# Mutating a minibinder against a DUF4240 domain-containing protein

The target was a DUF4240 domain-containing protein from a Planctomycetota bacterium, possibly one domain of a longer chain.

Target sequence: MTEQEFWKLIDGSRKKGNGDLDEQSEQLRQALSKLTSAELVAFDHALTRLQFQAYTWELWGAAYLINGGCSDDGFDYFTNWLIAQGEQVYREALKSPDSLVTVAQPDDEHEFEELSYLAHELYEEQNDDDIPESGLRRPGSPAGDDWDFDDDNEMSQRYPKLWAKFSDA

The binder was a helical miniprotein of 69 residues.

Starting binder sequence: SASGLSDDDLEFIESWAETAVSRLASGTIDEEQVEREADWLEEMFSPELAPEVREEYLAALEELKEARQ

Predicted structure:
Amino acid sequence: MTEQEFWKLIDGSRKKGNGDLDEQSEQLRQALSKLTSAELVAFDHALTRLQFQAYTWELWGAAYLINGGCSDDGFDYFTNWLIAQGEQVYREALKSPDSLVTVAQPDDEHEFEELSYLAHELYEEQNDDDIPESGLRRPGSPAGDDWDFDDDNEMSQRYPKLWAKFSDA
Amino acid sequence: SASGLSDDDLEFIESWAETAVSRLASGTIDEEQVEREADWLEEMFSPELAPEVREEYLAALEELKEARQ
């Protein structure tokens, strides 16, 4: 499965979910249930690559601002939510996380834990075994340089649009 | 392949370089940060592949920078 085929599955699930992550998850599971074991492996490995590409301090700062704090697990779930928004939103956010002002809302949930498990669960049902490792390793720290996510000057300068939308200062 | 990057690996490295070039052009990161990202990418792959990963990333960066001129 190519990365473009991965995004087609995501886009199909997103459109059918119509803004509801639980419905999107169910639709994606239904689409994945039709795949072969090899296609499930390719889906999970593509997902892994996209999760690793998002492993940056700049995106984490945006997640921290959007969700009002962001643990290690919370960032993983935020990354899944971002991927679930589709390729264009994902690519623009990697270039400039402030672009998320167009899709993130204060009252919404920006965490999608289940995305990490769907292919694994289906693969295990078909094979009684886990999906093979991709051969990639997540680096010990996010790409880029960190800063204090509680520093209002840094956050408002880095994320002016998100700051205006999510900050009640 | 035990000694080479797969097509998926090459596509991933190209995608990373594309994002880096965009951020460099907008002034979000500088050349020193772009260089450190090569170290970060090498960490994802086995040590035997690290020189090839760096070479592919830097080549992709140069190609993408030239395309934007």

The site had a helical part, including target Arg49, Phe52, Gln53, Glu58, Arg91, Leu94 and Lys95, and a long loop running from Gly135 to Asp145. The binder's first helix lay mainly against the helical part, and its second helix mainly against the loop.

All structures and binding outcomes here were computed, and none was measured. Each mutant was built from and compared with the reference, meaning the best design up to that point. All mutations were in the binder.

## 1. Arg23Tyr and Glu43Tyr

When Arg23Tyr and Glu43Tyr were introduced into the reference, predicted binding was greatly weakened. In the first helix, Arg23 had formed a salt bridge with target Glu58 and rested against Lys95. In the second, Glu43 had lain against target Pro139.

The mutant docked differently, with Tyr23 hydrogen-bonded to target His45 and touching Arg49, and Tyr43 against target Thr56 and Ala143. Tyrosine cannot replace arginine's charge, so losing the salt bridge may have helped dislodge the binder, although either mutation could have been responsible.

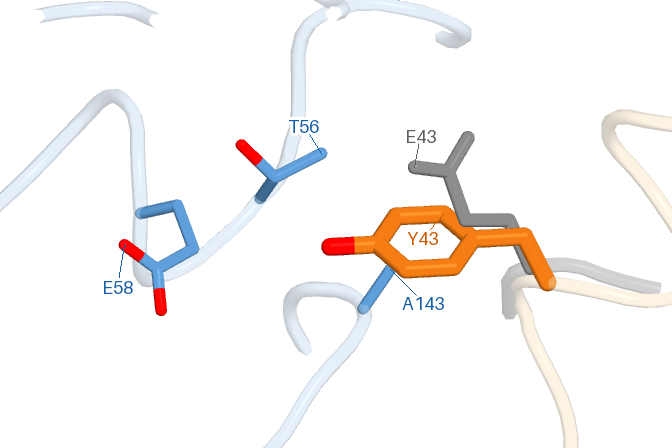
Glu43Tyr near target Thr56, Glu58 and Ala143, with the old binder laid onto the new pose, the old side chain in gray, the new in orange and target residues in blue. Here and below, any dashes link polar atoms that lie close in one sampled model; only those that persist from model to model count as bonds in the text.

## 2. Ser22Ala, Gln33Asn and Ser46Pro

For the mutant carrying Ser22Ala, Gln33Asn and Ser46Pro, predicted affinity held steady. Ala22 leaned on target Lys95 as serine had, suggesting that the hydroxyl was dispensable. Gln33 had grazed target Gly144 and Asp145, while Asn33 grazed only Asp145. Loop position 46 traded a faint contact with target Arg137 for one with Gly135. The reference was retained.

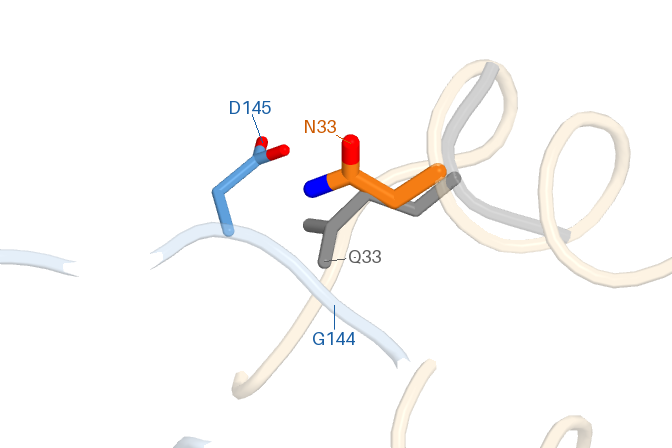
Gln33Asn with target Gly144 and Asp145.

## 3. Thr19Val

With Thr19Val in place, the binder appeared in the model to outbind the reference. Both residues sat in the first helix against target Leu94 and Lys95. Valine has nearly the shape of threonine, with a methyl replacing the hydroxyl, so it probably offered a better nonpolar match to the leucine and the hydrocarbon stem of the lysine. This mutant became the reference.

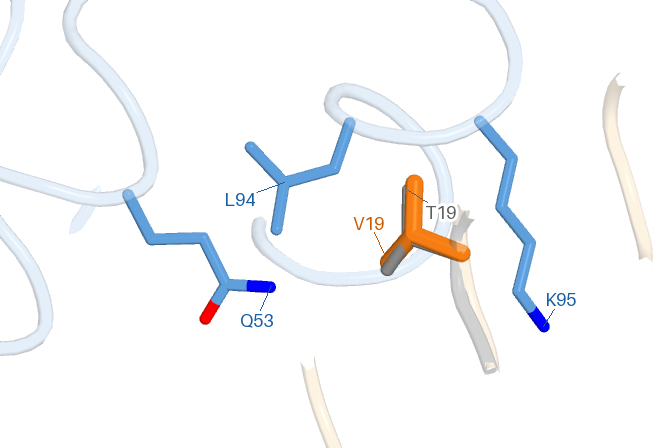
Thr19Val with target Gln53, Leu94 and Lys95.

## 4. Ala2Pro, Asp7Pro and Asp9Asn

For the Ala2Pro, Asp7Pro and Asp9Asn mutant, binding was expected to be stronger than the reference's. None of the original residues had touched the target consistently. Neither proline did so either, and Asn9 only brushed target Arg49 and Leu136.

These contacts did little to explain the gain. The prolines might have stiffened the N-terminal loop and the start of the first helix, but no mutation was tested alone. All three were carried forward.

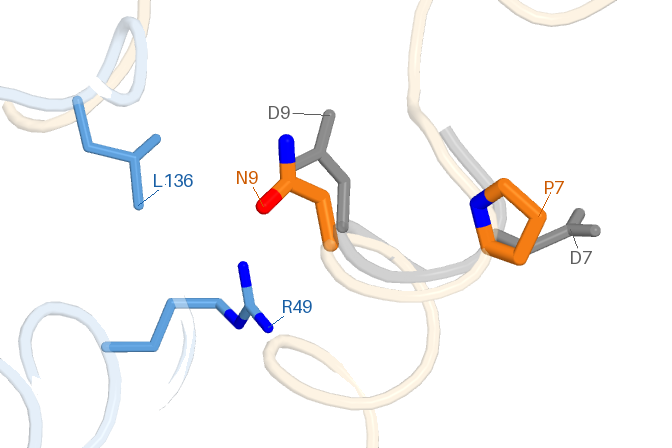
Asp9Asn and Asp7Pro with target Arg49 and Leu136.

## 5. Phe12Glu, Arg23Lys and Glu43Pro

The computed effect of Phe12Glu, Arg23Lys and Glu43Pro was a much looser hold on the target. The mutant could not be placed reliably, so its contacts were unknown.

In the reference, Phe12 lay against target Arg49 and Gln53, Arg23 paired with target Glu58, and Glu43 touched target Pro139 while hydrogen-bonding to the Gly140 backbone. The mutations removed an aromatic surface, shortened a basic side chain and put a proline into the second helix. Any of these could have been costly, and all were dropped.

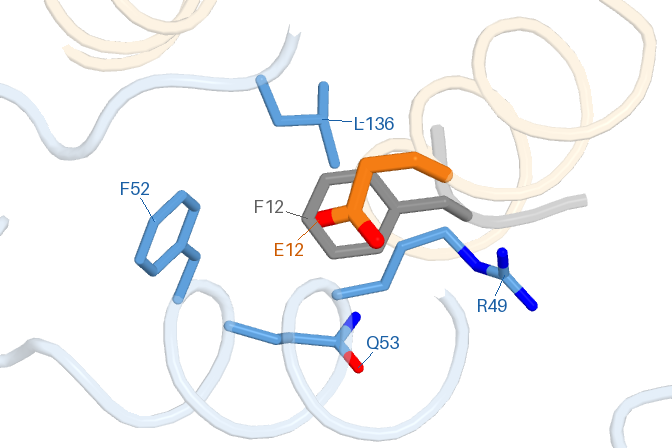
Phe12Glu with target Arg49, Phe52, Gln53 and Leu136.

## 6. Met44Trp

With Met44Trp in place, the binder was predicted to fall far short of the reference. Met44, at the end of the second helix, had nestled against target Phe52 and Pro139 and made a backbone-to-backbone hydrogen bond with Arg137.

Trp44 kept those contacts, but binder Trp40 lost its hydrogen bond to the backbone of target Ser141. The rigid indole was probably too bulky for a space that suited flexible methionine, disturbing the neighboring fit against the loop. The mutation was not kept.

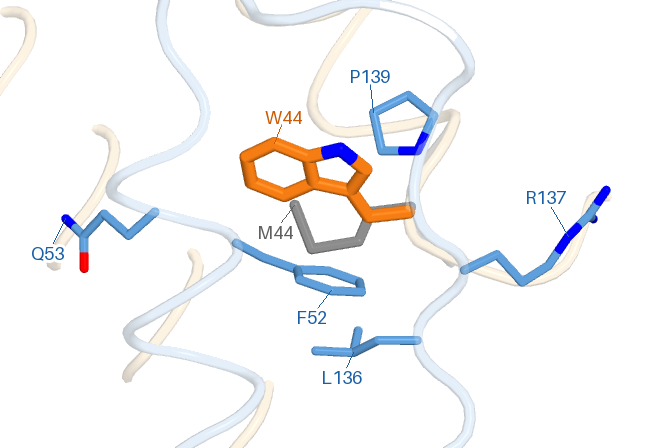
Met44Trp with target Phe52, Gln53, Leu136, Arg137 and Pro139.

## 7. Ser15Ala, Gln33His and Glu43Ser

Introducing Ser15Ala, Gln33His and Glu43Ser weakened predicted binding. Ser15, in the first helix, had hydrogen-bonded to target Gln53 and Arg91, which Ala15 merely skimmed. Ser43 lost glutamate's bond to the target Gly140 backbone and only grazed Arg137 and Pro139. His33 remained as marginal to target Asp145 as glutamine had been.

Elsewhere, binder Trp40 gained contact with target Gln53, and binder Trp16 lost contact with target Ala143. The missing hydrogen bonds at positions 15 and 43 seemed the likeliest cause, and the reference stood.

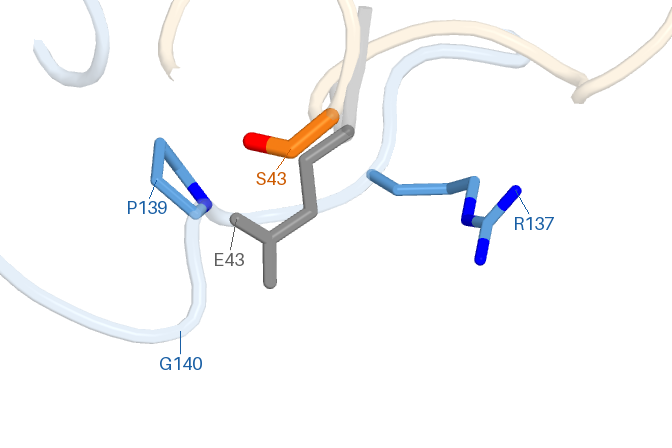
Glu43Ser with target Arg137, Pro139 and Gly140.

## 8. Glu11Asp and Arg23Glu

For the Glu11Asp and Arg23Glu mutant, modelled affinity declined. Glu11, in the first helix, had sat near the like-charged target Glu3, and Arg23 had paired with target Glu58.

The binder adopted another pose, in which Asp11 brushed target Arg137 and Glu23 formed a salt bridge with target Arg49. Reversing the charge opposite Glu58 plausibly disfavored the original arrangement. Both mutants that had removed the positive charge at position 23 had docked differently, though each carried a second mutation. The reference was unchanged.

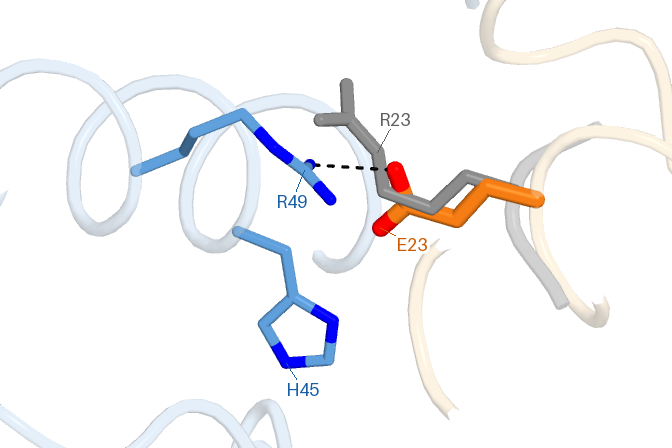
Arg23Glu with target His45 and Arg49, the old binder laid onto the new pose.

## 9. Glu11Asp, Glu18Asp and Val19Arg

With Glu11Asp, Glu18Asp and Val19Arg in place, the modelled binder appeared to underperform the reference by a wide margin. Asp11 was no longer close to target Glu3 and had no lasting partner. Asp18 formed a salt bridge with target Lys95, which Glu18 had only grazed. Arg19 kept valine's contact with target Leu94 and added a hydrogen bond to its backbone.

However, binder Ser22 and Arg23 both stopped resting against target Lys95. A long, charged residue at position 19 may have crowded a patch better suited to valine. The new polar bonds did not compensate, and the mutant was set aside.

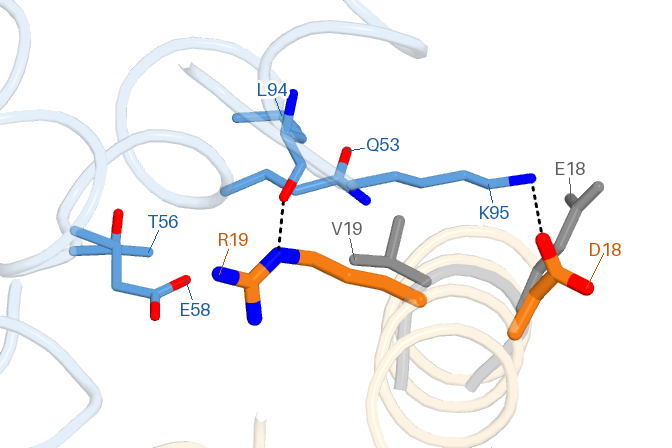
Val19Arg and Glu18Asp with target Gln53, Thr56, Glu58, Leu94 and Lys95.

## 10. Thr28Lys and Val34Ala

For the Thr28Lys and Val34Ala mutant, the model pointed to stronger binding than the reference's. Thr28, in the loop after the first helix, had made no persistent target contact, whereas the longer Lys28 reached target Ser96. Position 34, in the second helix, stayed clear of the target.

Binder Arg23 also gained a hydrogen bond to the backbone of target Lys95, while binder Trp40 lost contact with target Tyr55. A closer fit around Lys95 and Ser96 could explain the gain, but an indirect contribution from Ala34 could not be excluded. Both mutations entered the reference.

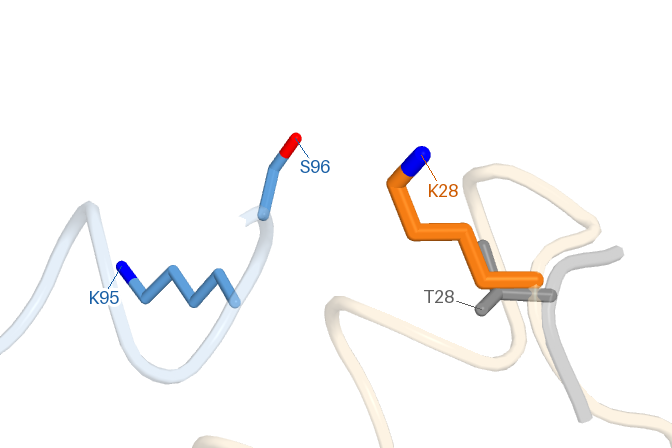
Thr28Lys with target Lys95 and Ser96.

## 11. Leu24Met, Glu35Arg and Leu64Thr

Leu24Met, Glu35Arg and Leu64Thr left the predicted hold neither tighter nor looser. These positions, one in each helix, had no sustained target contact before or after mutation, which probably explained why even a charge reversal was tolerated. None was adopted.

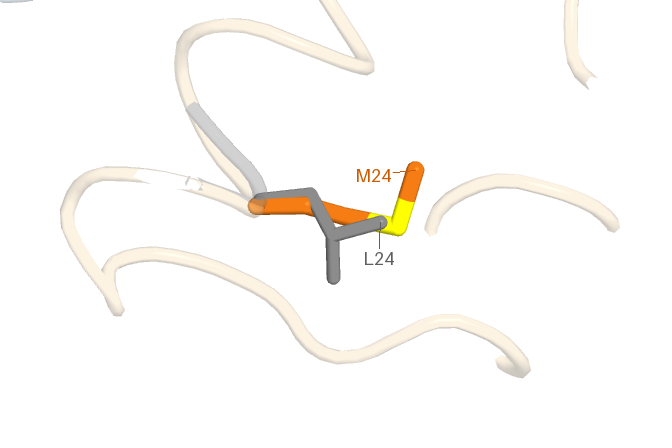
Leu24Met, with no target residue close enough to be drawn.

## 12. Glu11Gln and Phe45Ser

With Glu11Gln and Phe45Ser in place, the binder badly underperformed the reference in the prediction. No dependable binding arrangement emerged. Gln11 should have relieved any repulsion from target Glu3, whereas Ser45 removed the ring that had covered target Leu136 from the loop after the second helix. Losing that hydrophobic contact was the more plausible cause, although it was not isolated. The reference was kept.

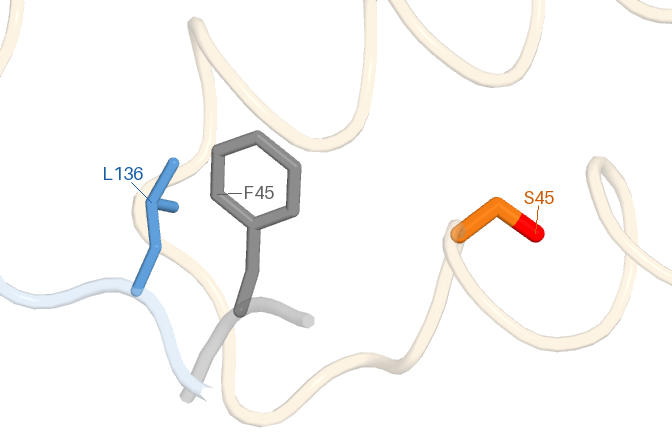
Phe45Ser with target Leu136, the mutant laid onto the earlier design's pose.

## 13. Phe12Leu and Lys28Asn

When Phe12Leu and Lys28Asn were introduced, computed binding was weakened. Leu12 still met target Arg49 and Gln53, though without phenylalanine's broad, flat face. Asn28 lost lysine's contact with target Ser96 and only skimmed Lys95.

Binder Ser15 lost its backbone hydrogen bond with target Gln53, and binder Arg23 its bond to the target Lys95 backbone. Binder Trp16 and Trp40 picked up contacts with target Thr56 and Tyr55, respectively. The first helix may have been seated less well at either end, and both mutations were discarded.

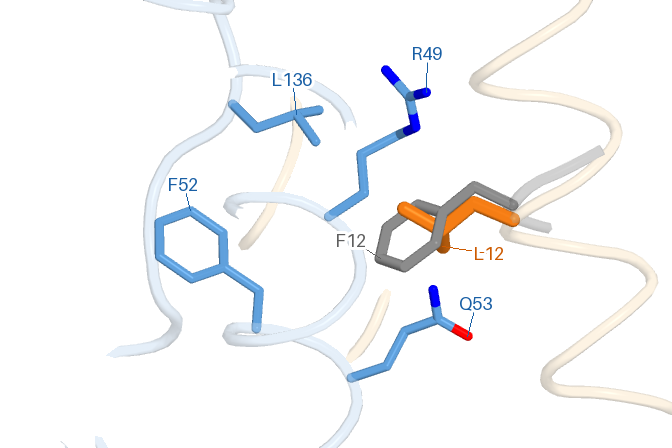
Phe12Leu with target Arg49, Phe52, Gln53 and Leu136.

## 14. Ser15His and Met44Trp

For the Ser15His and Met44Trp mutant, predicted affinity fell sharply, and the binder's position on the target was uncertain. Histidine put a ring where a small serine had bonded to target Gln53 and Arg91, and tryptophan again replaced the methionine against target Phe52 and Pro139. Met44Trp alone had already been very costly in an earlier reference, so the share due to His15 was unclear. Neither was carried forward.

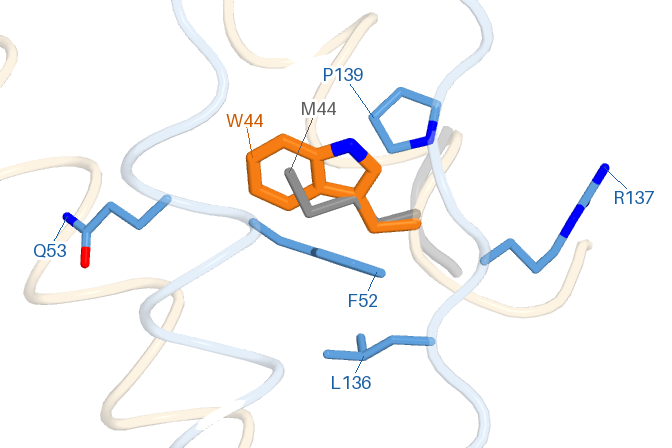
Met44Trp with target Phe52, Gln53, Leu136, Arg137 and Pro139.

## 15. Glu14Arg

With Glu14Arg in place, the binder appeared to match the reference in predicted binding. Neither side chain at this first-helix position engaged the target steadily, so its charge seemed to matter little. Binder Trp40 lost contact with target Pro139 without an evident penalty. The reference kept Glu14.

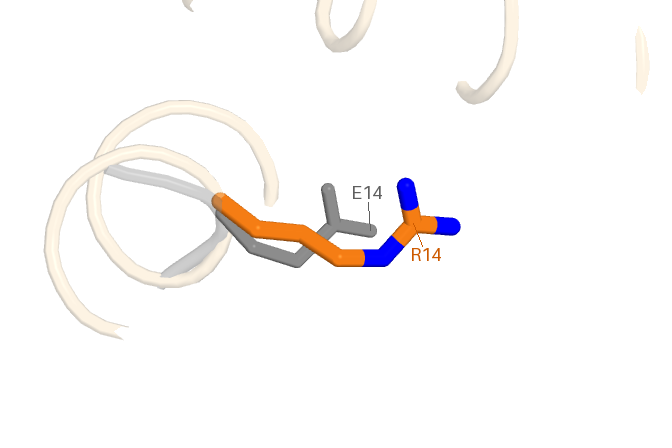
Glu14Arg, with no target residue close enough to be drawn.

## 16. Asp8Asn and Phe12Ser

For the Asp8Asn and Phe12Ser mutant, binding was expected to be weaker than the reference's. Asn8, early in the first helix, still touched target Arg49 but lacked aspartate's salt bridge. Ser12 exchanged the ring's contacts with target Arg49 and Gln53 for hydrogen bonding to Gln53, while binder Ser15 lost its own bonds to that residue.

New contacts of binder Trp40 with target Tyr55, and of binder Met44 with target Leu136, did not offset the losses. Both mutations plausibly loosened the grip around target Arg49, and the reference stayed.

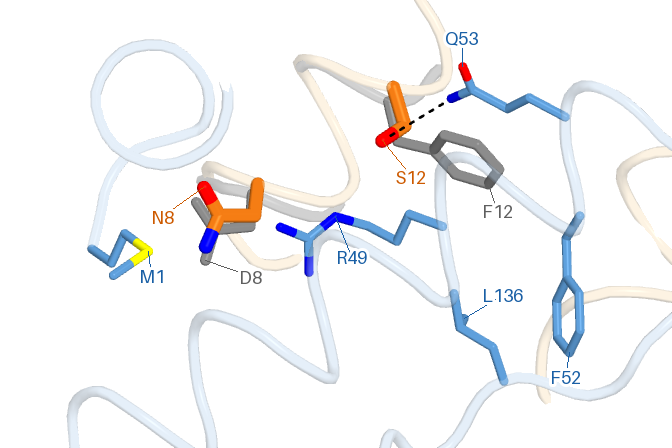
Phe12Ser and Asp8Asn with target Met1, Arg49, Phe52, Gln53 and Leu136.

## The final design and what the predictions favored

The best design was mutant 10, carrying Ala2Pro, Asp7Pro, Asp9Asn, Thr19Val, Thr28Lys and Val34Ala. It was predicted to bind far better than the starting design, with a confidently modelled interface.

Final binder sequence: SPSGLSPDNLEFIESWAEVAVSRLASGKIDEEQAEREADWLEEMFSPELAPEVREEYLAALEELKEARQ

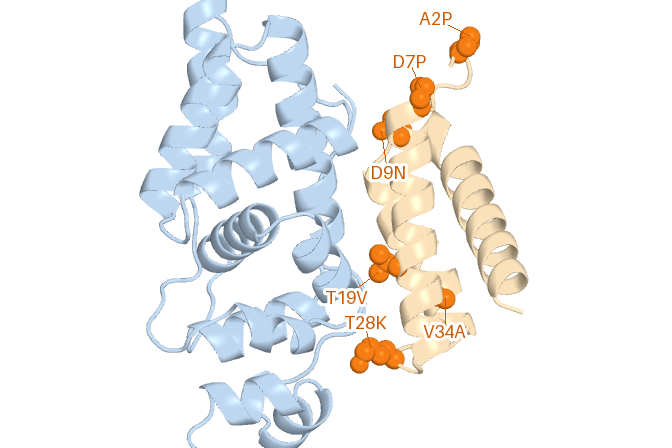
The whole final complex, with the target in pale blue, the binder in pale orange and side chains that differ from the start as orange spheres.

Against the target's helices, the predictions favored a small nonpolar residue, binder Val19, beside target Leu94. Less directly, since these were tested in combinations, they favored acidic Asp8 opposite target Arg49, aromatic Phe12 over target Arg49 and Gln53, and a small hydroxyl-bearing Ser15 for target Gln53 and Arg91. Basic Arg23 suited target Glu58, with Lys28 extending the interface to target Ser96.

Against the target's loop, they favored slender, hydrophobic Met44 by target Phe52 and Pro139, and probably Phe45 on target Leu136 and Glu43 reaching the target Gly140 backbone. Binder Trp40 along this loop, Trp16 against target Gln53 and Arg36 paired with target Asp145 also supported the modelled interface, but were never mutated.

The clearest change to avoid was tryptophan at binder position 44. Mutants that put arginine at 19, replaced Arg23, or gave up the rings at 12 or 45 also fared worse in the predictions, and new salt bridges or hydrogen bonds did not rescue designs that had lost their established contacts.